# Reshaping a minibinder for a phage integrase family protein

The target is a phage integrase family protein from Actinomycetes, or possibly one domain of it.

Target sequence: MGHRASIVASDHADQVRAVLPSGGTERPTMLQGLRSIFRILKARKTVFVNPTARMKNPSNIRKAPIAIDLAQVRANLIDGRPATEALTALLAFHAVRIYQLAELKLTDVQDGRLHIDDRVILLAEPARDRLNAYLEYRLKTWPTSVNPHLFIHARNWTTLRPCTNWWIRKQLGTSGDRIRQDRILDGAHANGGELRALCDLFGLSISGAARYASTVNQPA

Starting minibinder, 86 residues: MKSVEELLEIGEEITEEGLERRSKGERLDREYEKKILDLYFEGKRQGNKEIMLLAAAIHNLKLIKPPFKSLEEVREEIMKKIESIR

This is the structural model for those sequences.
């Protein structure tokens, strides 16, 4: 009885794997349904383990990768407006999140370094150059501002308030989330999906890094 | 209420602290920034535009990076502004 129950549980896990789609939108729905069924079967003591308990959906970064608008990103980097160029560079080179761009303080940038949360990012030269150009523009445009935020504009320079996320998105003119995802994927490809490096470089959780790493290590 | 001379002395102290910390590669922090804001708003409460402009000039110390201006050039500019208010 015990050996047959163990064999049956092993067969159920293999059978679940065999019927699950390998990915796509159908897998999360089917896996959720199978989890519910086996949870009931385990509660009724019809099986000894829920074979779906540790099965995961493949890491998909919440959805299939969508190509970023590289033409827009390249245009932004030479746009001529210093804020647009600097925001785009911080996002495209260092995957800085939109809300972080809005909340960064002047004291978070020093000596080619950007301090975010508990991380220190050594700025790539193209990002450093654009940030320096923005700071020069900021000083020339709003020399009497005491706003502590890195990025300011015509409507907030007289206040102490940050930019809105909406204002940041308007300067970018394209999806910042997709630019960040693309940068993280490039990092994962470059380091072979090494989890600690992804966490350190991009401020990802271990589970977040694992999702990107699993995408790199699977066939297209 | 602080006199203008007291506010200028405060401005000088803030400037020298910032320049010394920058010369050592130390990060300026939010406590330092608060000193600048306190000076700015005290100037505003007194209706003294020159003190407000001094605080803004010190604030801009955080924006000046090599090779744009040396820290000594920044010091000279701020001290000249302090003396012009005296």
């Amino acid at each position: 009885m015990g050996h047959r129950a163990s064999i049956v549980a092993s067969d159920h896990a293999d059978q679940v794997r065999a019927v699950l789609p390998s990915g796509g939108t159908e897998r999360p729905t089917m896996l959720q349904g199978l989890r519910s069924i086996f949870r009931i079967l385990k509660a009724r003591k019809t099986v000894f383990v829920n074979p779906t308990a540790r099965m995961k959906n493949p890491s998909n970064i919440r959805k299939a990768p969508i190509a970023i608008d590289l033409a827009q990103v390249r245009a932004n980097l030479i746009d001529g407006r210093p804020a647009t160029e600097a925001l785009t560079a911080l996002l495209a080179f260092h995957a800085v999140r939109i809300y972080q761009l809005a909340e960064l303080k002047l004291t978070d940038v020093q000596d080619g370094r950007l301090h975010i949360d508990d991380r220190v990012i050594l700025l790539a030269e193209p990002a450093r150059d654009r940030l320096n150009a923005y700071l020069e523009y900021r000083l020339k445009t709003w020399p009497t501002s005491v706003n502590p935020h890195l990025f300011i504009h015509a409507r907030n320079w007289t206040t102490l308030r940050p930019c809105t996320n909406w204002w940041i998105r308007k300067q970018l003119g394209t999806s910042g989330d997709r630019i960040r995802q693309d940068r993280i994927l490039d990092g994962a490809h470059a380091n072979g999906g090494e989890l600690r490096a992804l966490c350190d470089l991009f401020g990802l959780s271990i589970s977040g890094a694992a999702r990107y790493a699993s995408t790199v290590n699977q066939p297209a | 209420m602080k006199s203008v001379e007291e506010l200028l002395e405060i401005g000088e102290e803030i400037t020298e602290e910032g320049l010394e910390r920058r010369s050592k590669g130390e990060r300026l922090d939010r406590e330092y920034e608060k000193k600048i804001l306190d000076l700015y708003f005290e100037g505003k409460r007194q209706g003294n535009k020159e003190i407000m402009l001094l605080a803004a000039a010190i604030h801009n110390l955080k924006l000046i990076k090599p090779p744009f201006k040396s820290l000594e050039e920044v010091r000279e500019e701020i001290m000249k502004k302090i003396e012009s208010i005296r």

The site combines three target segments: a partly charged stretch from Lys105 to His115, a helical face from Asn132 to Leu139, and a loop from Trp142 to Pro148. Target Glu103 and Leu160 complete it.

All structures here are computer models, and the effects on binding are predicted from them, not measured. Each trial is compared with the baseline, the best design so far. Residues belong to the binder unless marked as the target's.

## Trial 1

What follows from p.Leu53Thr and p.Leu63Asp, both in helix 3?

Predicted affinity decreases sharply, and no reliable binding arrangement emerges. Leu53 rests against target Thr144 and Leu63 against target Leu106, so polar replacements probably sacrifice hydrophobic packing. The starting design remains the baseline.

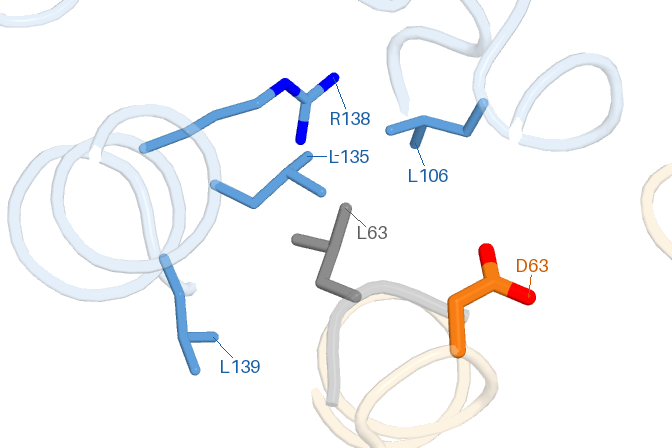
The p.Leu63Asp change overlaid on the baseline pose, with the old side chain gray, the new one orange, and target Leu106, Leu135, Arg138 and Leu139 blue. Only one of the repeated predictions is pictured each time, with dashes for its possible hydrogen bonds; only those that persist from model to model count as bonds in the text.

## Trial 2

How do p.Arg30Tyr and p.Tyr40Trp in helix 2 fare with p.Leu53Pro?

They are predicted to be severely damaging, leaving the binder's placement uncertain. Proline may distort helix 3, and tryptophan may crowd target Val146, which Tyr40 touches. Any relief of repulsion between Arg30 and target Lys105 appears insufficient.

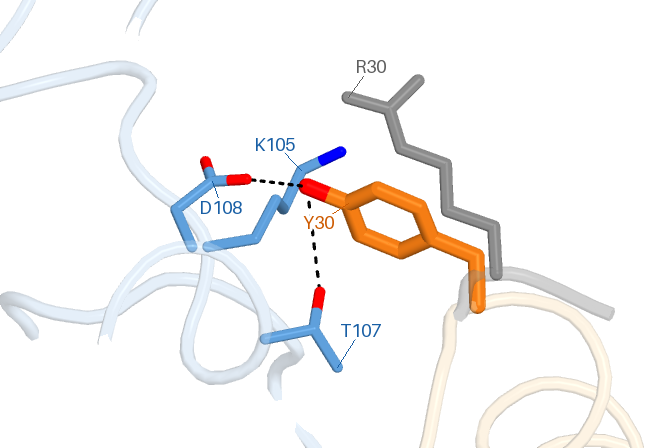
The p.Arg30Tyr change beside target Lys105, Thr107 and Asp108.

## Trial 3

What happens when the loop change p.Asp29Pro joins p.Ala56Glu and p.Leu63Phe in helix 3?

Predicted affinity decreases greatly, with no dependable model of the complex. Asp29 only grazes target Thr107, whereas Ala56 and Leu63 sit against target Thr144 and Leu106, where larger side chains may not fit.

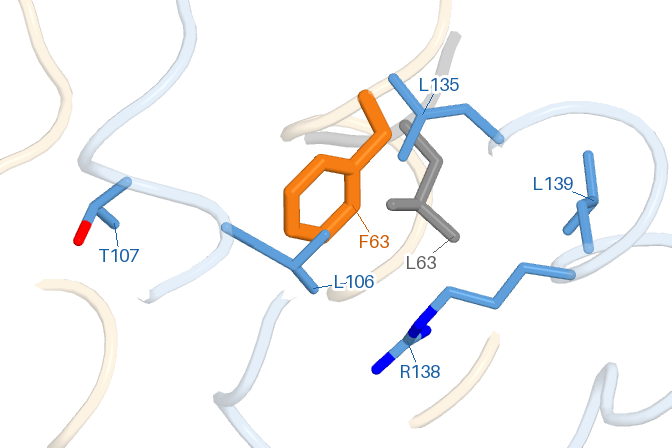
The p.Leu63Phe change on the baseline pose, near target Leu106, Leu135 and Leu139.

## Trial 4

Do p.Asp29Arg, p.Tyr40Val and p.Leu63His help or hurt?

The set is predicted to be very damaging, and its contacts cannot be assigned. Valine may fall short of target Val146, while histidine is a more polar partner for target Leu106.

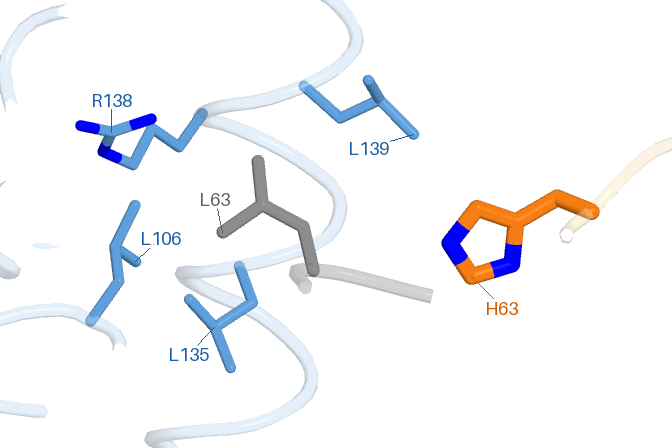
The p.Leu63His change on the baseline pose, near target Leu106, Arg138 and Leu139.

## Trial 5

What comes of p.Glu26Phe in the loop, with p.Ala56Val and p.Lys65Pro in helix 3?

A large decrease in predicted affinity follows, without a trustworthy pose. Branched valine could crowd target Thr144, and proline could bend the helix where Lys65 meets target Leu135.

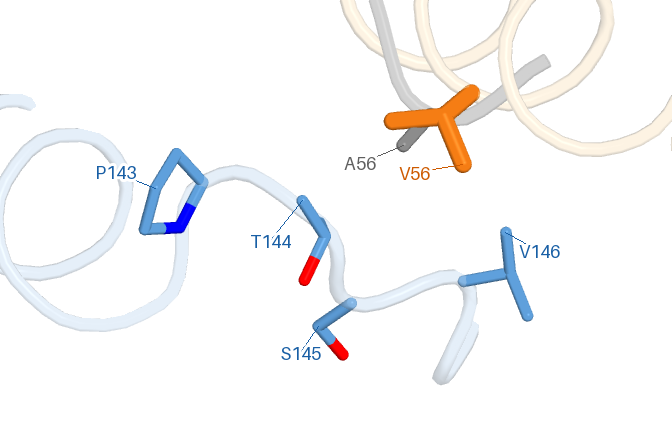
The p.Ala56Val change beside target Pro143 through Val146.

## Trial 6

How does helix 3 respond to p.Glu50Lys, p.His59Leu and p.Leu63Phe?

Together they are predicted to be highly damaging, and the binding geometry is unresolved. Glu50 has no lasting target contact. His59 touches target Val146 and hydrogen-bonds to the backbone of target Asn147, a bond leucine's side chain cannot make. Yet phenylalanine crowding target Leu106 could also explain the loss.

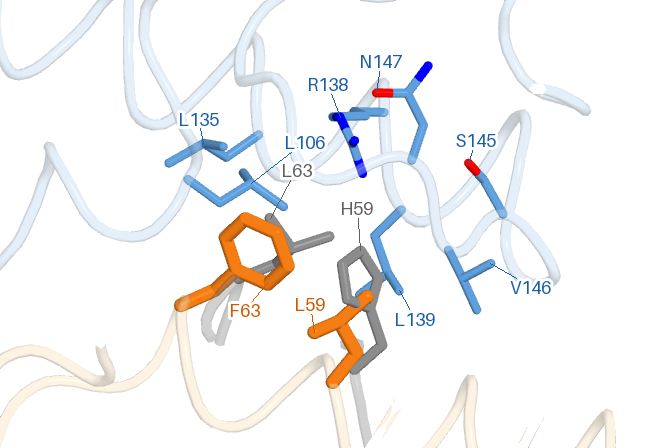
The p.His59Leu and p.Leu63Phe changes on the baseline pose, near target Leu106, Val146 and Asn147.

## Trial 7

What do the loop changes p.Glu26Asp and p.Leu28Thr do alongside p.Asn60Met in helix 3?

Predicted affinity decreases steeply, and the binder cannot be placed reliably. Methionine cannot reproduce Asn60's hydrogen bond to the backbone of target Pro143. Glu26 and Leu28 bond to target Gln110 through their backbones, so any effect there is probably indirect.

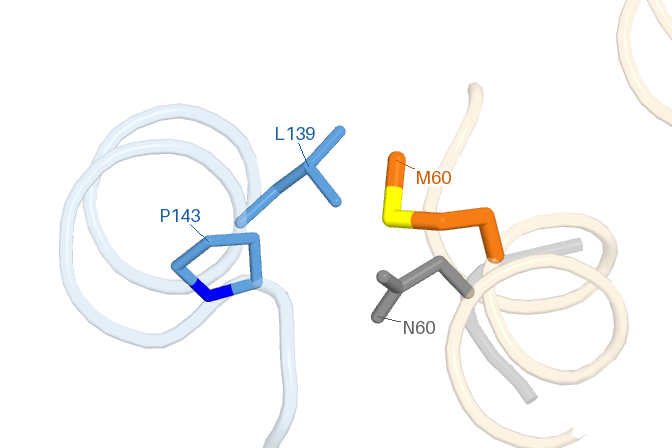
The p.Asn60Met change on the baseline pose, near target Leu139 and Pro143.

## Trial 8

What if only the loop is altered, through p.Glu26Leu and p.Arg27Thr?

The pair is predicted to be strongly damaging, yielding no convincing complex. Arg27 forms a salt bridge with target Asp108, bonds to the backbone of target Thr107 and lies against target His115. Short, neutral threonine is unlikely to cover these roles.

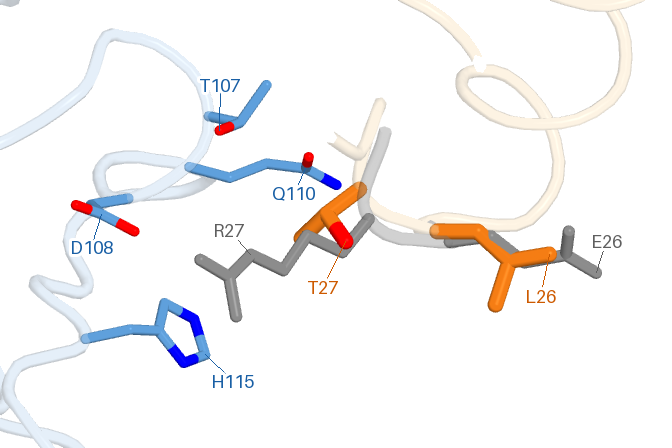
The p.Arg27Thr and p.Glu26Leu changes on the baseline pose, near target Asp108, Gln110 and His115.

## Trial 9

How does p.Glu26Gln combine with p.Leu63Phe?

Predicted affinity decreases drastically, and the pose is uncertain. All three variants carrying Phe63 fare badly, suggesting a poor fit against target Leu106, although none isolates that change.

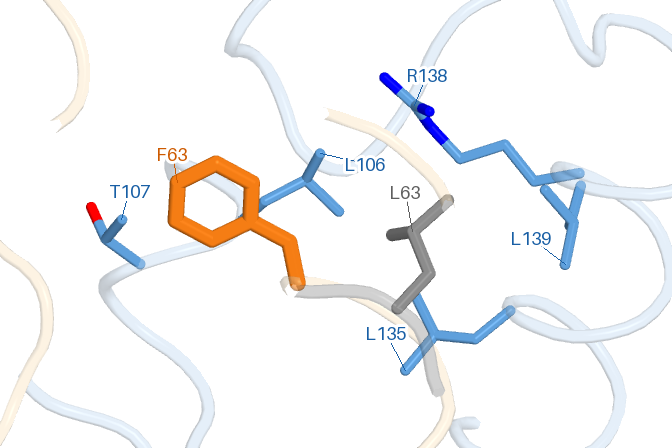
The p.Leu63Phe change beside target Leu106, Thr107 and Leu139.

## Trial 10

What is the effect of p.Glu26Tyr, p.Leu28Tyr and p.His59Asn?

They are predicted to be severely damaging, with no secure placement to inspect. Two aromatic rings might reshape the loop that holds target Gln110, and asparagine offers target Val146 less packing surface.

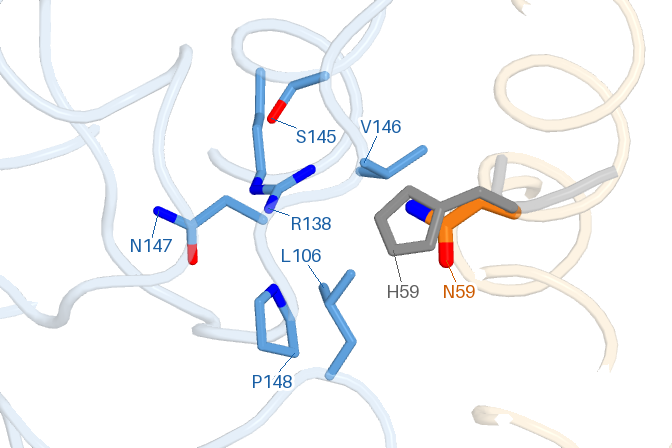
The p.His59Asn change beside target Val146, Asn147 and Pro148.

## Trial 11

Where do p.Ala56Val and p.Phe68Asn, both in helix 3, leave the design?

Predicted affinity decreases greatly, and the interface cannot be modelled with confidence. Crowding at target Thr144 and losing the ring that meets target Asn132 are both plausible causes. The starting design is still the baseline.

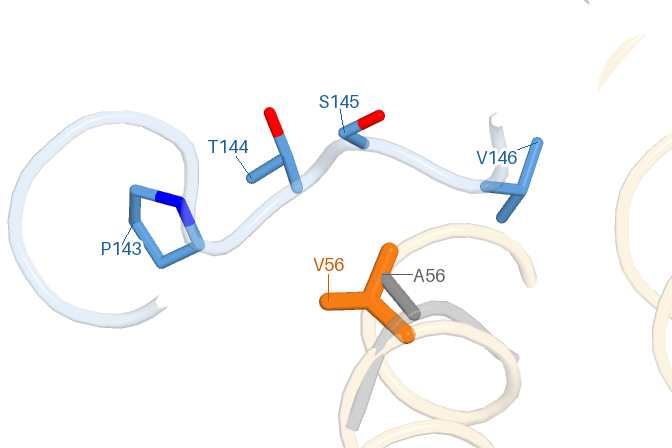
The p.Ala56Val change on the baseline pose, near target Thr144 and Val146.

## Trial 12

What results from p.Lys24Arg in helix 1 and p.Lys62Met in helix 3?

Predicted affinity increases greatly, and both changes enter the baseline. Neither position touches the target steadily, before or after, and His59 loses its bond to target Asn147. The contacts do not explain the gain; an effect on the binder's own fold is one possibility.

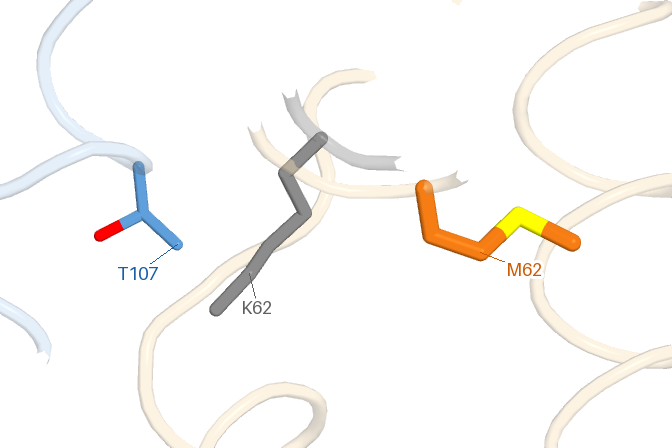
The p.Lys62Met change shown with target Thr107.

## Trial 13

How do p.Arg27Met in the loop, p.Phe41Leu in helix 2 and p.Pro66Glu in helix 3 perform?

They are predicted to be damaging and are dropped. Met27 still lies against target Gln110 and His115, but loses the salt bridge to target Asp108 and the hydrogen bonds to target Thr107 and Gln110.

Leu41 gives up target Leu160, which Leu37 picks up while leaving target Val146. Glu66 only brushes target Leu139, formerly Pro66's packing partner, and Ile64 loses that contact. Both polar and hydrophobic losses may contribute.

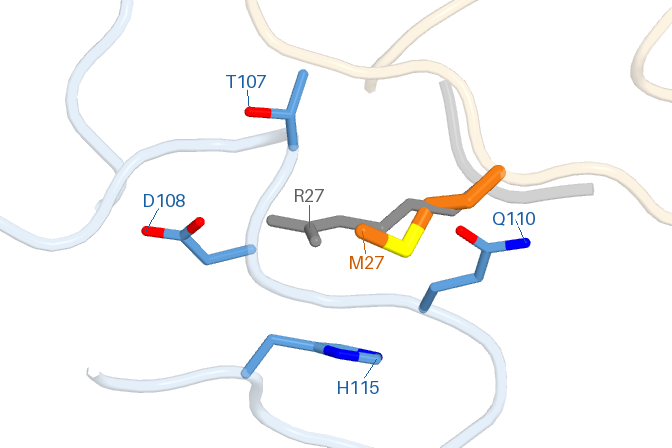
The p.Arg27Met change beside target Thr107, Asp108, Gln110 and His115.

## Trial 14

What happens with p.His59Leu, p.Pro66Ile and p.Pro67Arg, all in helix 3?

The combination is predicted to be advantageous and becomes the baseline. Leu59 keeps histidine's contacts with target Leu106 and Val146 and adds target Pro148, a nonpolar cluster that plausibly suits leucine. Unlike Pro67, Arg67 engages the target steadily, bonding to the backbones of target Leu106 and Val109 and leaning on target Leu135.

Ile66 releases target Leu139, but Lys65 takes it up. Glu33 gains a salt bridge with target Lys105, and Phe68 meets target Asn132. No single change can be credited, although Leu59 now looks a less likely culprit in trial 6.

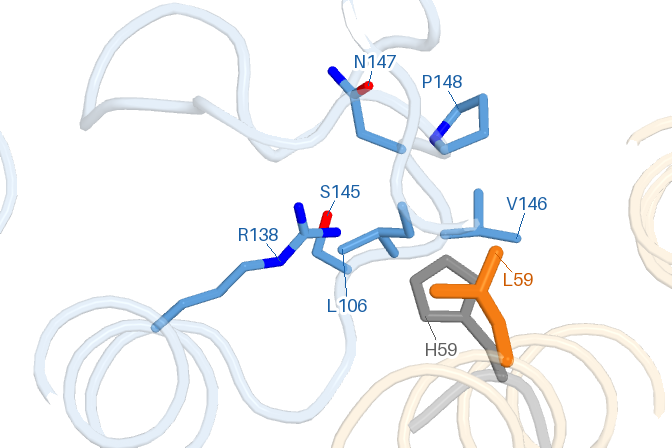
The p.His59Leu change beside target Leu106, Val146 and Pro148.

## Trial 15

How does p.Arg22Asn in helix 1 work with p.Leu28Met and p.Arg30Phe?

Predicted affinity decreases sharply, so the baseline stands. Salt bridges vanish between Arg22 and target Asp111, Arg30 and target Asp108, and Glu33 and target Lys105. Leu59 also leaves target Pro148, and Asn60 loses its bond to target Ser145.

Met28 preserves the backbone bond to target Gln110. New packing, including Phe30 against target Lys105, apparently cannot make up for the losses.

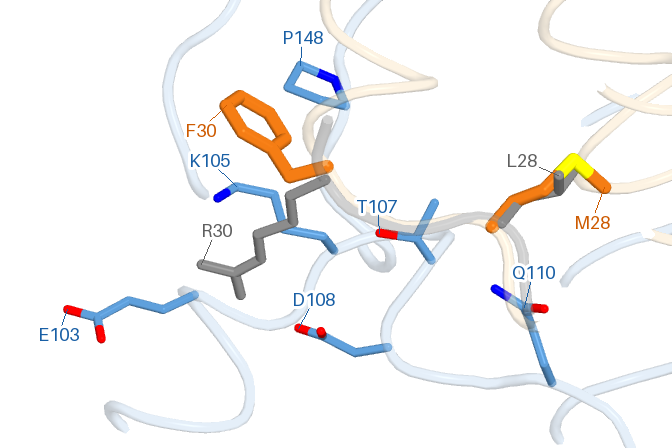
The p.Arg30Phe and p.Leu28Met changes beside target Lys105, Asp108 and Gln110.

## Trial 16

What do p.Ile64Trp and p.Arg67Met bring to helix 3?

They are predicted to be highly damaging, and neither is kept. Trp64 retains target Leu106 and Leu135 but trades target Arg138 and Leu139 for target Glu136, perhaps because of its bulk. Met67 touches target Gln110 but lacks arginine's side-chain donors for bonding to the target backbone. The Arg30 and Glu33 salt bridges also disappear.

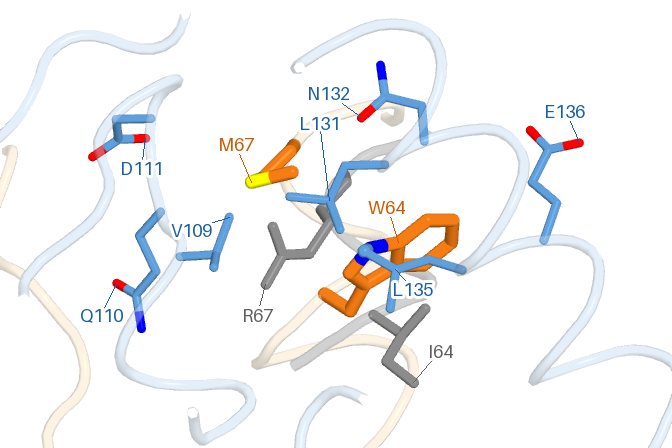
The p.Ile64Trp and p.Arg67Met changes beside target Val109, Gln110, Leu135 and Glu136.

## What this target wants

The best design comes from trial 14 and carries p.Lys24Arg, p.His59Leu, p.Lys62Met, p.Pro66Ile and p.Pro67Arg. Its interface is confidently modelled, and its predicted affinity far exceeds that of the start.

Final sequence: MKSVEELLEIGEEITEEGLERRSRGERLDREYEKKILDLYFEGKRQGNKEIMLLAAAILNLMLIKIRFKSLEEVREEIMKKIESIR

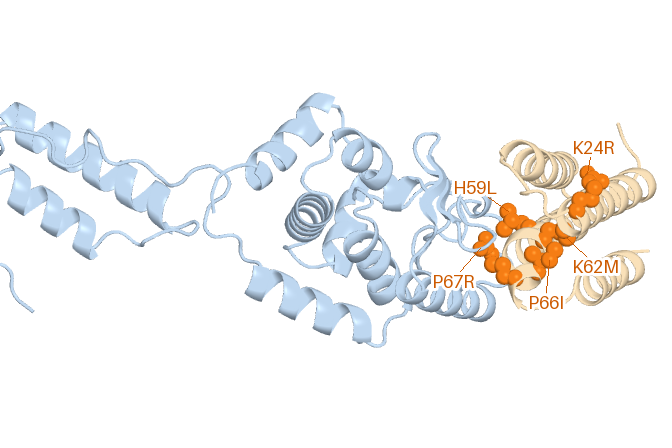
The final complex, with the target pale blue, the binder pale orange and the changed side chains as orange spheres.

Along the target's charged stretch, the predictions favor arginines at 22, 27 and 30 facing target Asp111 and Asp108, Glu33 facing target Lys105, and Arg67 donating hydrogen bonds to the target backbone. Leu28's backbone holds target Gln110.

Around target Leu106, they favor aliphatic side chains: Leu59, Leu63 and Ile64. The target loop is met by Leu37, Tyr40, Leu53, small Ala56 and hydrogen-bonding Asn60, while Phe41 covers target Leu160 and Phe68 the helical face. Arg24 and Met62 are favored as a pair despite lacking steady contacts.

Because every trial combines changes, the warnings are inferences. The predictions argue against removing the interface arginines, placing polar or aromatic residues at 63, enlarging 56 or 64, and introducing proline at 53 or 65.